A nanobody against a Nocardia phosphopantetheine-binding protein

A surface that mixes aliphatic side chains with charged ones poses a double problem: a binder must cover the hydrocarbon while leaving each charge either a partner or access to water. The helical face of this phosphopantetheine-binding protein from Nocardia is such a surface, with leucines and alanines set among glutamates.

Target sequence: MAGIHEQLTALFVEDLRIERSRITPQTHLVADLGFDSLAFKITLSSIEARFAVKPPEQAAMECTTFDELALLVEECVRAQGVDRSVEPDAG

Starting nanobody: EVQLVESGGGLVQAGGSLRLSCAASGFTISGAITTWYRQAPGKEREWVAAIYGGGTTRYADSVKGRFTISRDNSKNTVYLQMNSLKPEDTAVYYCNVLRRGSDGSPDDYWGQGTQVTVSS

Backbone model:
Amino acid sequence: MAGIHEQLTALFVEDLRIERSRITPQTHLVADLGFDSLAFKITLSSIEARFAVKPPEQAAMECTTFDELALLVEECVRAQGVDRSVEPDAG
Amino acid sequence: EVQLVESGGGLVQAGGSLRLSCAASGFTISGAITTWYRQAPGKEREWVAAIYGGGTTRYADSVKGRFTISRDNSKNTVYLQMNSLKPEDTAVYYCNVLRRGSDGSPDDYWGQGTQVTVSS
């Protein structure tokens, strides 16, 4: 199944108009892509629209790289679905 | 070998406190997302608290103001300080660590859980 990393890449390409070649797990959001606080807010709005989660803005701005942002989204999706859909290794 | 080990659970009277530990070995928790979940018998698993890579914390409404999550990178351990415990907090508590994977997918680690029992 398509992971959060793949879906977030599509979001960056389609919604933020960032060339796919610039997106790797290690891509720096600020240093490589020039994100400022407005870009983070726009990105969070797109994340909410696509994933139905509202990551904390401060946690998103603390992310340095693309994969750190993907981890944040992953956790938020799991937090939202814990009572029904999350099936961790229980034991 | 990669392991997450929870500890610190036990039996406590209502109003009491416990401190849970989630110790990682074989990988570094710095920069990772660590989340506590809990599950009571016959109930769905509940998200409790998270500490994000940069240190921002989040709590479920049911525990906000009573529980505090923290991380000690030098000990490679995340803690859950639980104060003002209620019988409703009785559950097995699990820690989960999400960290960067080499292929862009997260590495996902779970502990085996630690029992917390709060007597009325």

Binding was never measured; all structures and outcomes here were computed. Residues are numbered sequentially along each chain, without an antibody numbering scheme.

In the starting model, the nanobody's Trp47, Tyr52 and Arg58 made polar contacts with target Glu75, while its Ile33, Leu98 and Pro106 gathered around target Leu71. Each candidate carried substitutions in the nanobody and was compared with the baseline, the best design up to that point.

The first candidate changed aspartate 108 to tyrosine in CDR3, where the aspartate formed a salt bridge with target Arg78. Following this substitution, the nanobody was predicted to bind much less tightly. It could not be placed reliably on the target, which suggested that a neutral ring was a poor replacement for the charge pair.

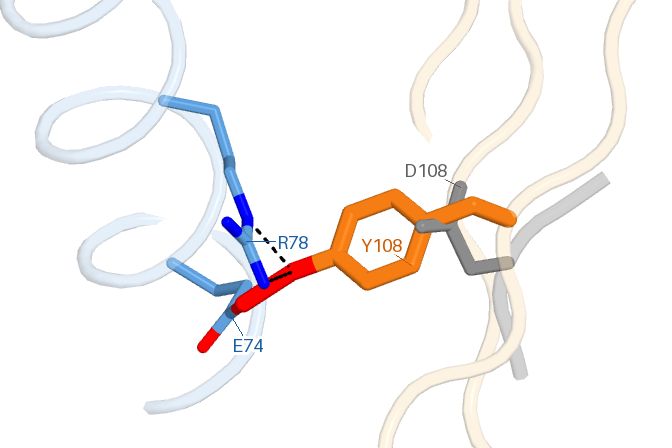
Aspartate 108 to tyrosine, with the old side chain gray, the new one orange, and target Glu74 and Arg78 blue. These views use one predicted model apiece and draw its polar contacts as dashes; the text follows the consensus of the predictions, so the two can differ.

In CDR2, glycine 54 to leucine altered a residue that only grazed target Glu62. Predicted binding suffered badly. No dependable arrangement of the complex emerged; the loop may have needed glycine's small size or backbone freedom.

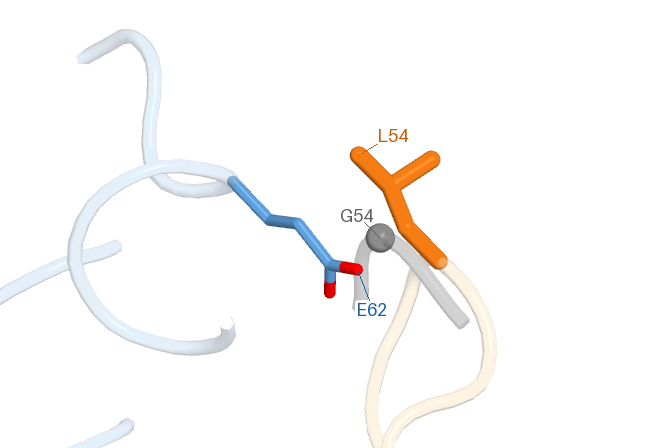
Glycine 54 to leucine, beside target Glu62.

Tyrosine 52 to tryptophan enlarged a CDR2 residue that lay against target Pro56, Ala59, Leu72 and Glu75 and hydrogen-bonded to that glutamate. This variant was predicted to bind far worse, and its position was uncertain. The broader indole probably could not reproduce both the fit of the phenol and the reach of its hydroxyl.

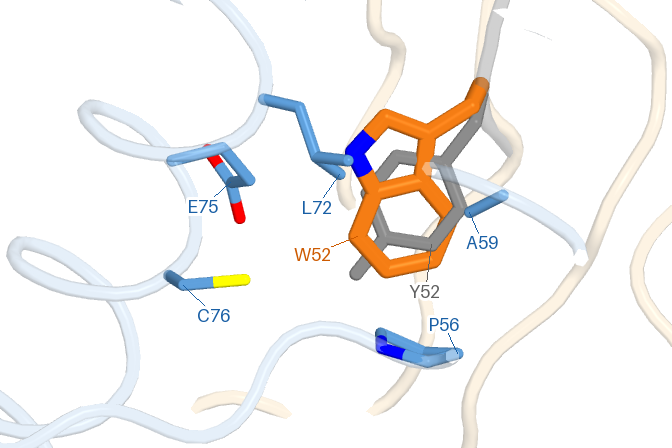
Tyrosine 52 to tryptophan, among target Pro56, Ala59, Leu72 and Glu75.

Glycine 54 to arginine put a positive charge at the CDR2 position that skirted target Glu62. The computed outcome was a loss of binding. With no trustworthy pose there was no evidence of a salt bridge. The loss was smaller than with leucine, perhaps because the charge partly offset the cost of replacing glycine.

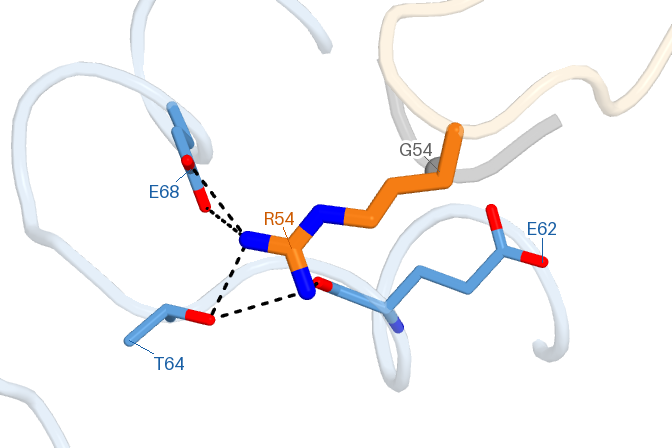
Glycine 54 to arginine, near target Glu62, Thr64 and Glu68.

One CDR3 candidate combined leucine 98 to tyrosine with arginine 99 to valine. The leucine rested on target Leu71, Glu75 and Arg78, whereas the arginine hardly reached Leu71. With both substitutions, the nanobody was expected to bind less tightly. Tyr98 added target Glu74 to its contacts and Val99 stayed peripheral, but the binder's Tyr52 lost its packing and hydrogen bond with target Glu75. That disturbance may have been the cost, though neither substitution was isolated.

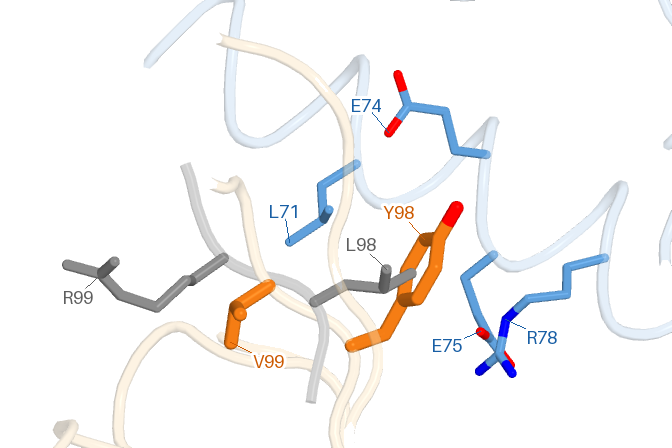
Leucine 98 to tyrosine and arginine 99 to valine, with target Leu71, Glu74, Glu75 and Arg78.

Threonine 35 to tyrosine in CDR1 came together with glycine 104 to leucine in CDR3. The threonine had brushed target Glu75, and the glycine target His5 and Pro25. Modelled binding suffered severely, and no reliable pose was found. Crowding near target Glu75 was a plausible cause, but the two effects could not be separated.

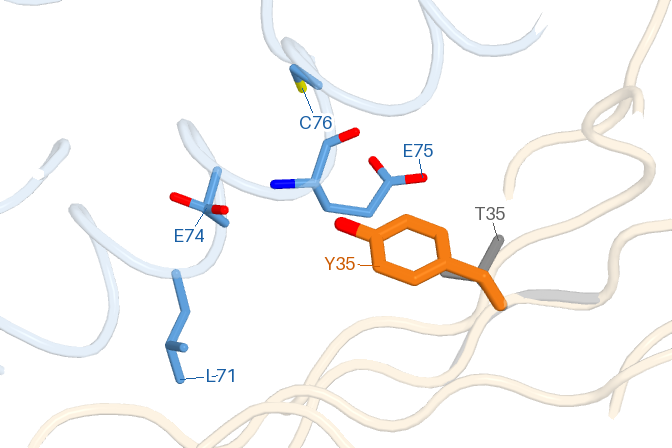
Threonine 35 to tyrosine, overlaid on the earlier design's pose, with target Leu71, Glu74, Glu75 and Cys76.

Tyrosine 52 to lysine replaced the CDR2 ring that covered target Pro56, Ala59 and Leu72 and bonded to Glu75. The lysine variant was predicted to bind far worse and had no settled placement. Taken with the tryptophan result, this implied that neither a complementary charge nor aromatic bulk could stand in for tyrosine's shape and hydroxyl.

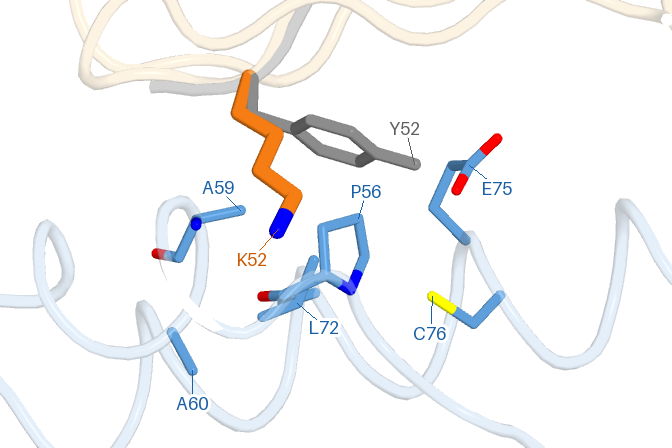
Tyrosine 52 to lysine, overlaid on the earlier design's pose, with target Pro56, Ala59, Leu72 and Glu75.

Threonine 56 to glutamine in CDR2 was paired with glycine 104 to isoleucine in CDR3. The threonine touched target Ala59 and hydrogen-bonded to Glu62; the glycine lay at the fringe of target His5 and Pro25. The predicted outcome was a loss of binding. Gln56 kept the threonine's contacts and also leaned on target Glu62, while Ile104 just reached target His5 and Glu6. These contacts did not explain the loss.

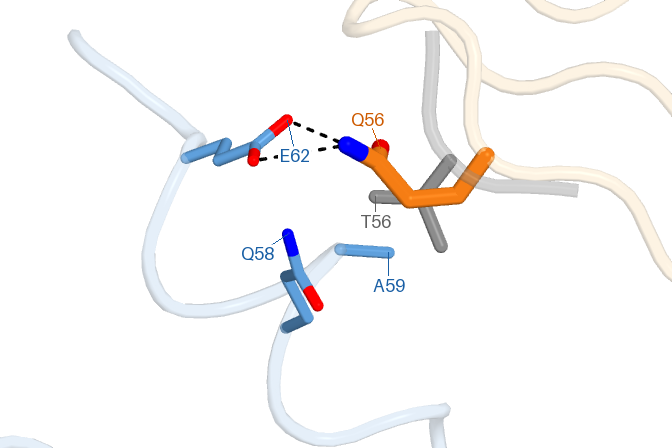
Threonine 56 to glutamine, with target Gln58, Ala59 and Glu62.

Arginine 100 to proline altered a CDR3 residue lying against target Asp67 and Glu68. After this substitution, the nanobody was expected to bind less tightly. Its pose was unresolved, so either the removal of a positive charge beside an acidic patch or the constraint on the backbone could have been responsible.

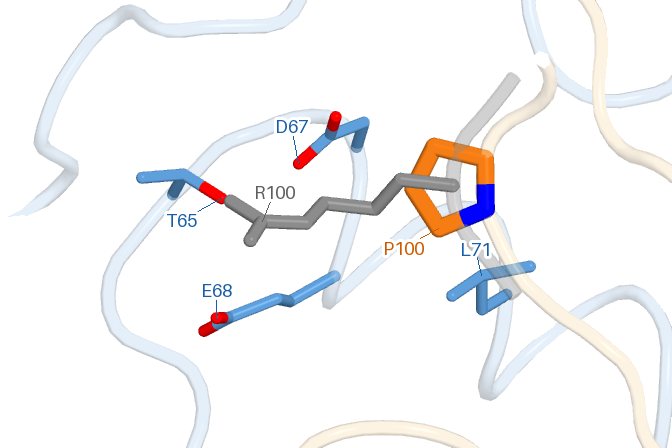
Arginine 100 to proline, overlaid on the earlier design's pose, with target Asp67, Glu68 and Leu71.

Leucine 98 to histidine changed the CDR3 side chain that met target Leu71, Glu75 and Arg78. Predicted binding suffered greatly, with no convincing pose. The site probably suited an aliphatic group against the target's leucine and the hydrocarbon stems of its charged residues, a reading consistent with the earlier candidate that had tyrosine here.

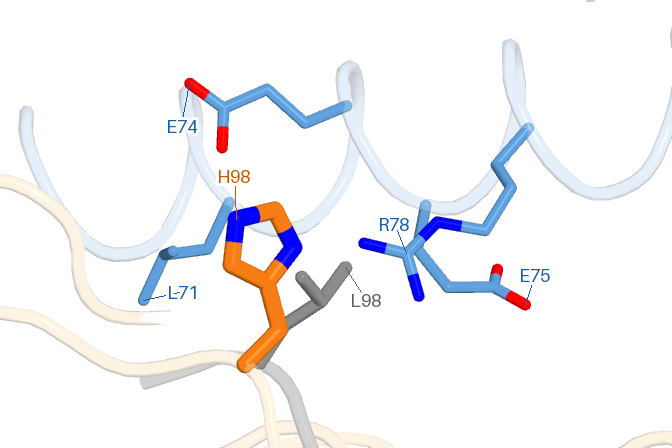
Leucine 98 to histidine, with target Leu71, Glu74, Glu75 and Arg78.

Threonine 56 to isoleucine kept the branching of the CDR2 residue that touched target Ala59 and bonded to Glu62, but made it nonpolar. The variant was computed to bind far worse and could not be positioned with confidence. Loss of the hydroxyl likely contributed, although the glutamine candidate had kept a hydrogen bond and still fallen behind.

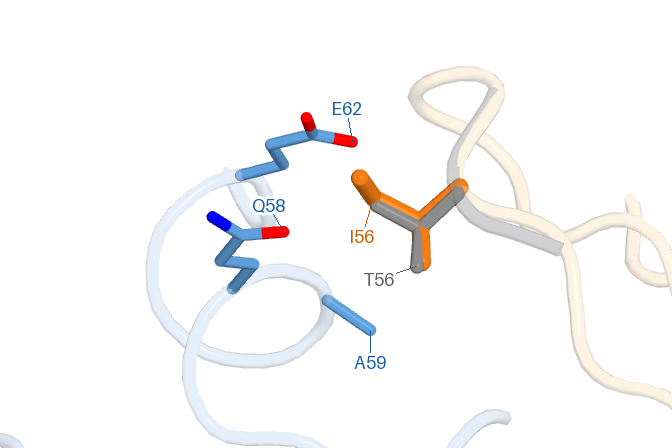
Threonine 56 to isoleucine, with target Gln58, Ala59 and Glu62.

Glycine 104 to proline changed the CDR3 residue in glancing contact with target His5 and Pro25. The outcome was a predicted gain in binding. Pro104 settled against target His5, and either this contact or a less flexible loop may have helped. Leucine and isoleucine had been tried here only alongside other substitutions, so they offered no clean comparison. This candidate replaced the starting design as the baseline.

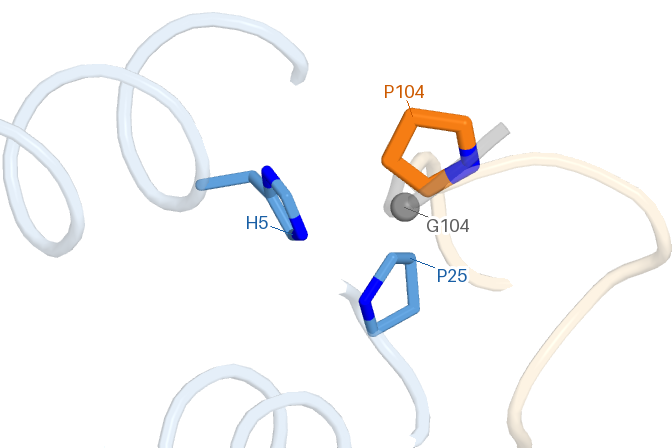
Glycine 104 to proline, with target His5 and Pro25.

Arginine 58 to valine shortened a CDR2 residue that, in this baseline, lay on target Pro56 without its original salt bridge to Glu75. Following the substitution, the nanobody was predicted to bind more tightly. The pose shifted, and Val58 met target Arg84 and Ser85. The binder's Trp47 now packed against target Arg84, its Tyr52 hydrogen-bonded to that arginine, and its Thr57 paired backbone to backbone with target Glu87. Removing a long cation plausibly let the target's arginine-bearing strand approach. Val58 was carried forward with Pro104.

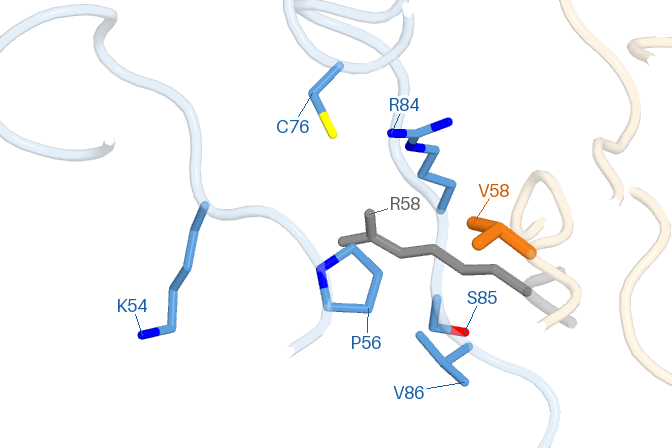
Arginine 58 to valine, with target Pro56, Arg84, Ser85 and Val86.

Threonine 56 to phenylalanine altered the CDR2 residue that touched target Ala59 and now held Glu62 through both backbone and side-chain hydrogen bonds. Modelled binding suffered. The ring spread over target Pro56, Gln58, Ala59 and Val86, and binder Asp61 gained a hydrogen bond to target Ser85. However, the bonds to target Glu62 disappeared, as did the link from binder Thr57 to target Glu87. The added packing apparently did not repay these polar losses.

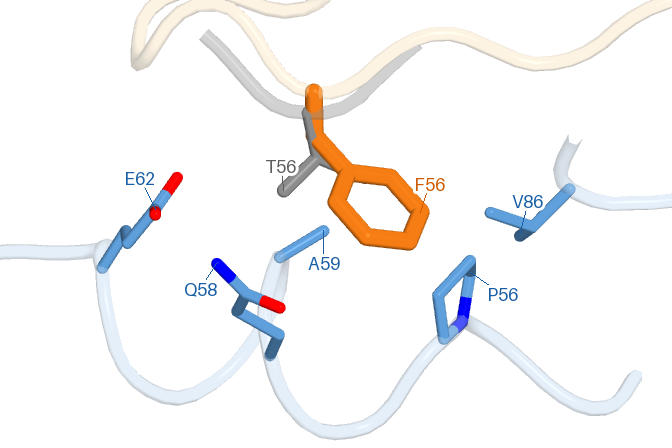
Threonine 56 to phenylalanine, with target Pro56, Gln58, Ala59, Glu62 and Val86.

Isoleucine 33 to valine in CDR1 accompanied tyrosine 59 to threonine in CDR2. The isoleucine contacted target Leu71 and Glu75; the tyrosine lay against target Glu87 and shared a backbone hydrogen bond with Ser85. The double variant was predicted to bind better. Those contacts all persisted, and Thr59 added a hydrogen bond to target Glu87. In the framework, Asp61 met target Arg84 and bonded to Ser85, which binder Lys64 also touched. Binder Arg100 lost a salt bridge it had been making with target Glu68. A closer fit along the strand may have outweighed that loss, but neither substitution could be credited alone. Both entered the baseline.

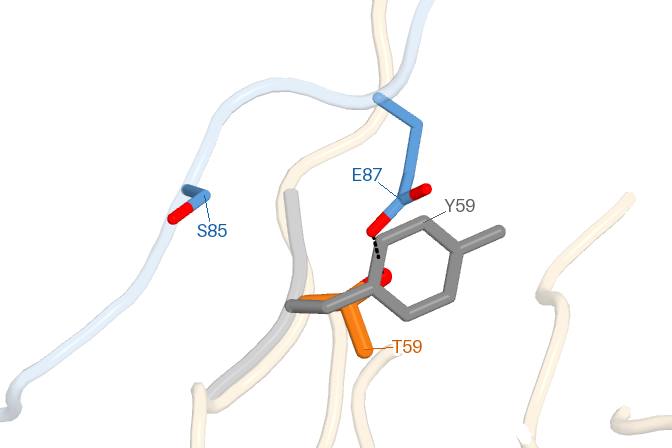
Tyrosine 59 to threonine, with target Ser85 and Glu87.

Threonine 57 to leucine changed a CDR2 residue whose backbone bonded to that of target Glu87. The computed outcome was no real change in binding. Leu57 kept the bond and added packing on the same glutamate, suggesting that the main chain did the work here. The baseline retained threonine.

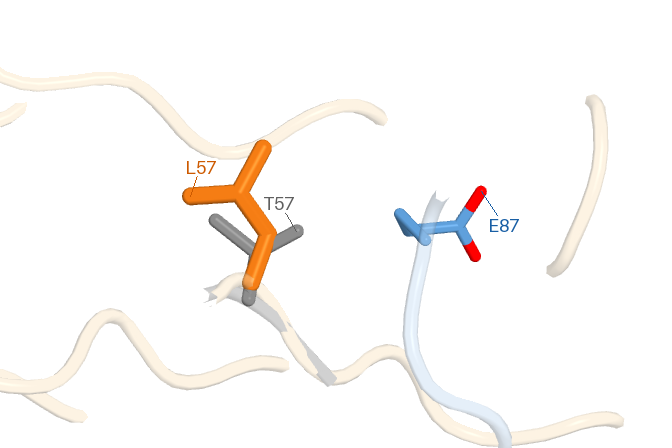
Threonine 57 to leucine, beside target Glu87.

Proline 104 to glutamate altered a CDR3 residue that by now had no persistent contact with the target. With this substitution, the nanobody was expected to bind about as tightly as the baseline. Glu104 merely skimmed target Gly3, so proline's ring seemed to offer no special advantage in this pose, whatever had produced the earlier gain. Proline stayed.

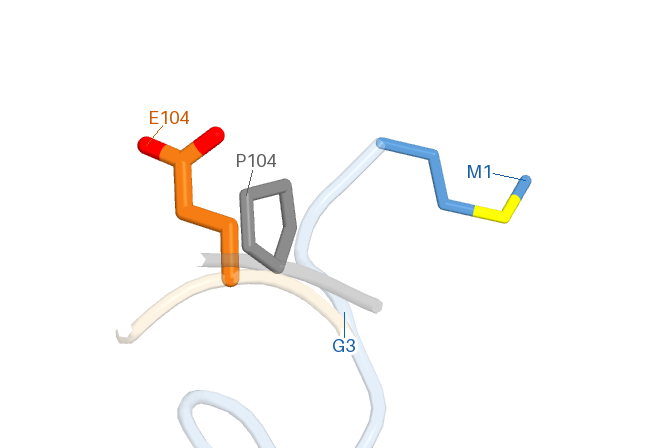
Proline 104 to glutamate, with target Met1 and Gly3.

The best design overall combined isoleucine 33 to valine, arginine 58 to valine, tyrosine 59 to threonine and glycine 104 to proline. It was predicted to bind far better than the starting nanobody, through a confidently modelled interface.

Final sequence: EVQLVESGGGLVQAGGSLRLSCAASGFTISGAVTTWYRQAPGKEREWVAAIYGGGTTVTADSVKGRFTISRDNSKNTVYLQMNSLKPEDTAVYYCNVLRRGSDPSPDDYWGQGTQVTVSS

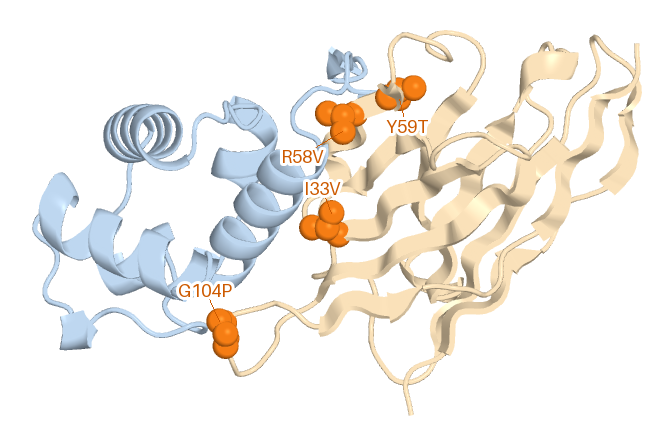
The final complex, with the target pale blue, the binder pale orange, and side chains that differ from the start as orange spheres.

On the target's helices, the predictions favored keeping the original chemistry. That meant tyrosine at binder position 52, joining Trp47 in hydrogen bonding to target Glu75; a small hydroxyl-bearing threonine at 56 for target Glu62; an aliphatic leucine at 98; and aspartate at 108 opposite target Arg78. The binder's Val33 and Pro106 covered target Leu71, and its Gly54 and Arg100 fared better than the replacements tried.

Along the target segment from Asp83 to Glu87, the predictions favored backbone pairing through binder positions 57, 59 and 61, with a compact valine in place of arginine at 58. Threonine at 59 supplied a further hydrogen bond, although it was tested only together with valine at 33. Binder positions 57 and 104 each tolerated a quite different side chain in the final pose. The substitutions to avoid, on this computed evidence, were those that put larger rings around target Glu75, added a side chain at binder position 54, or traded a polar partner of target Glu62 or Arg78 for hydrophobic bulk.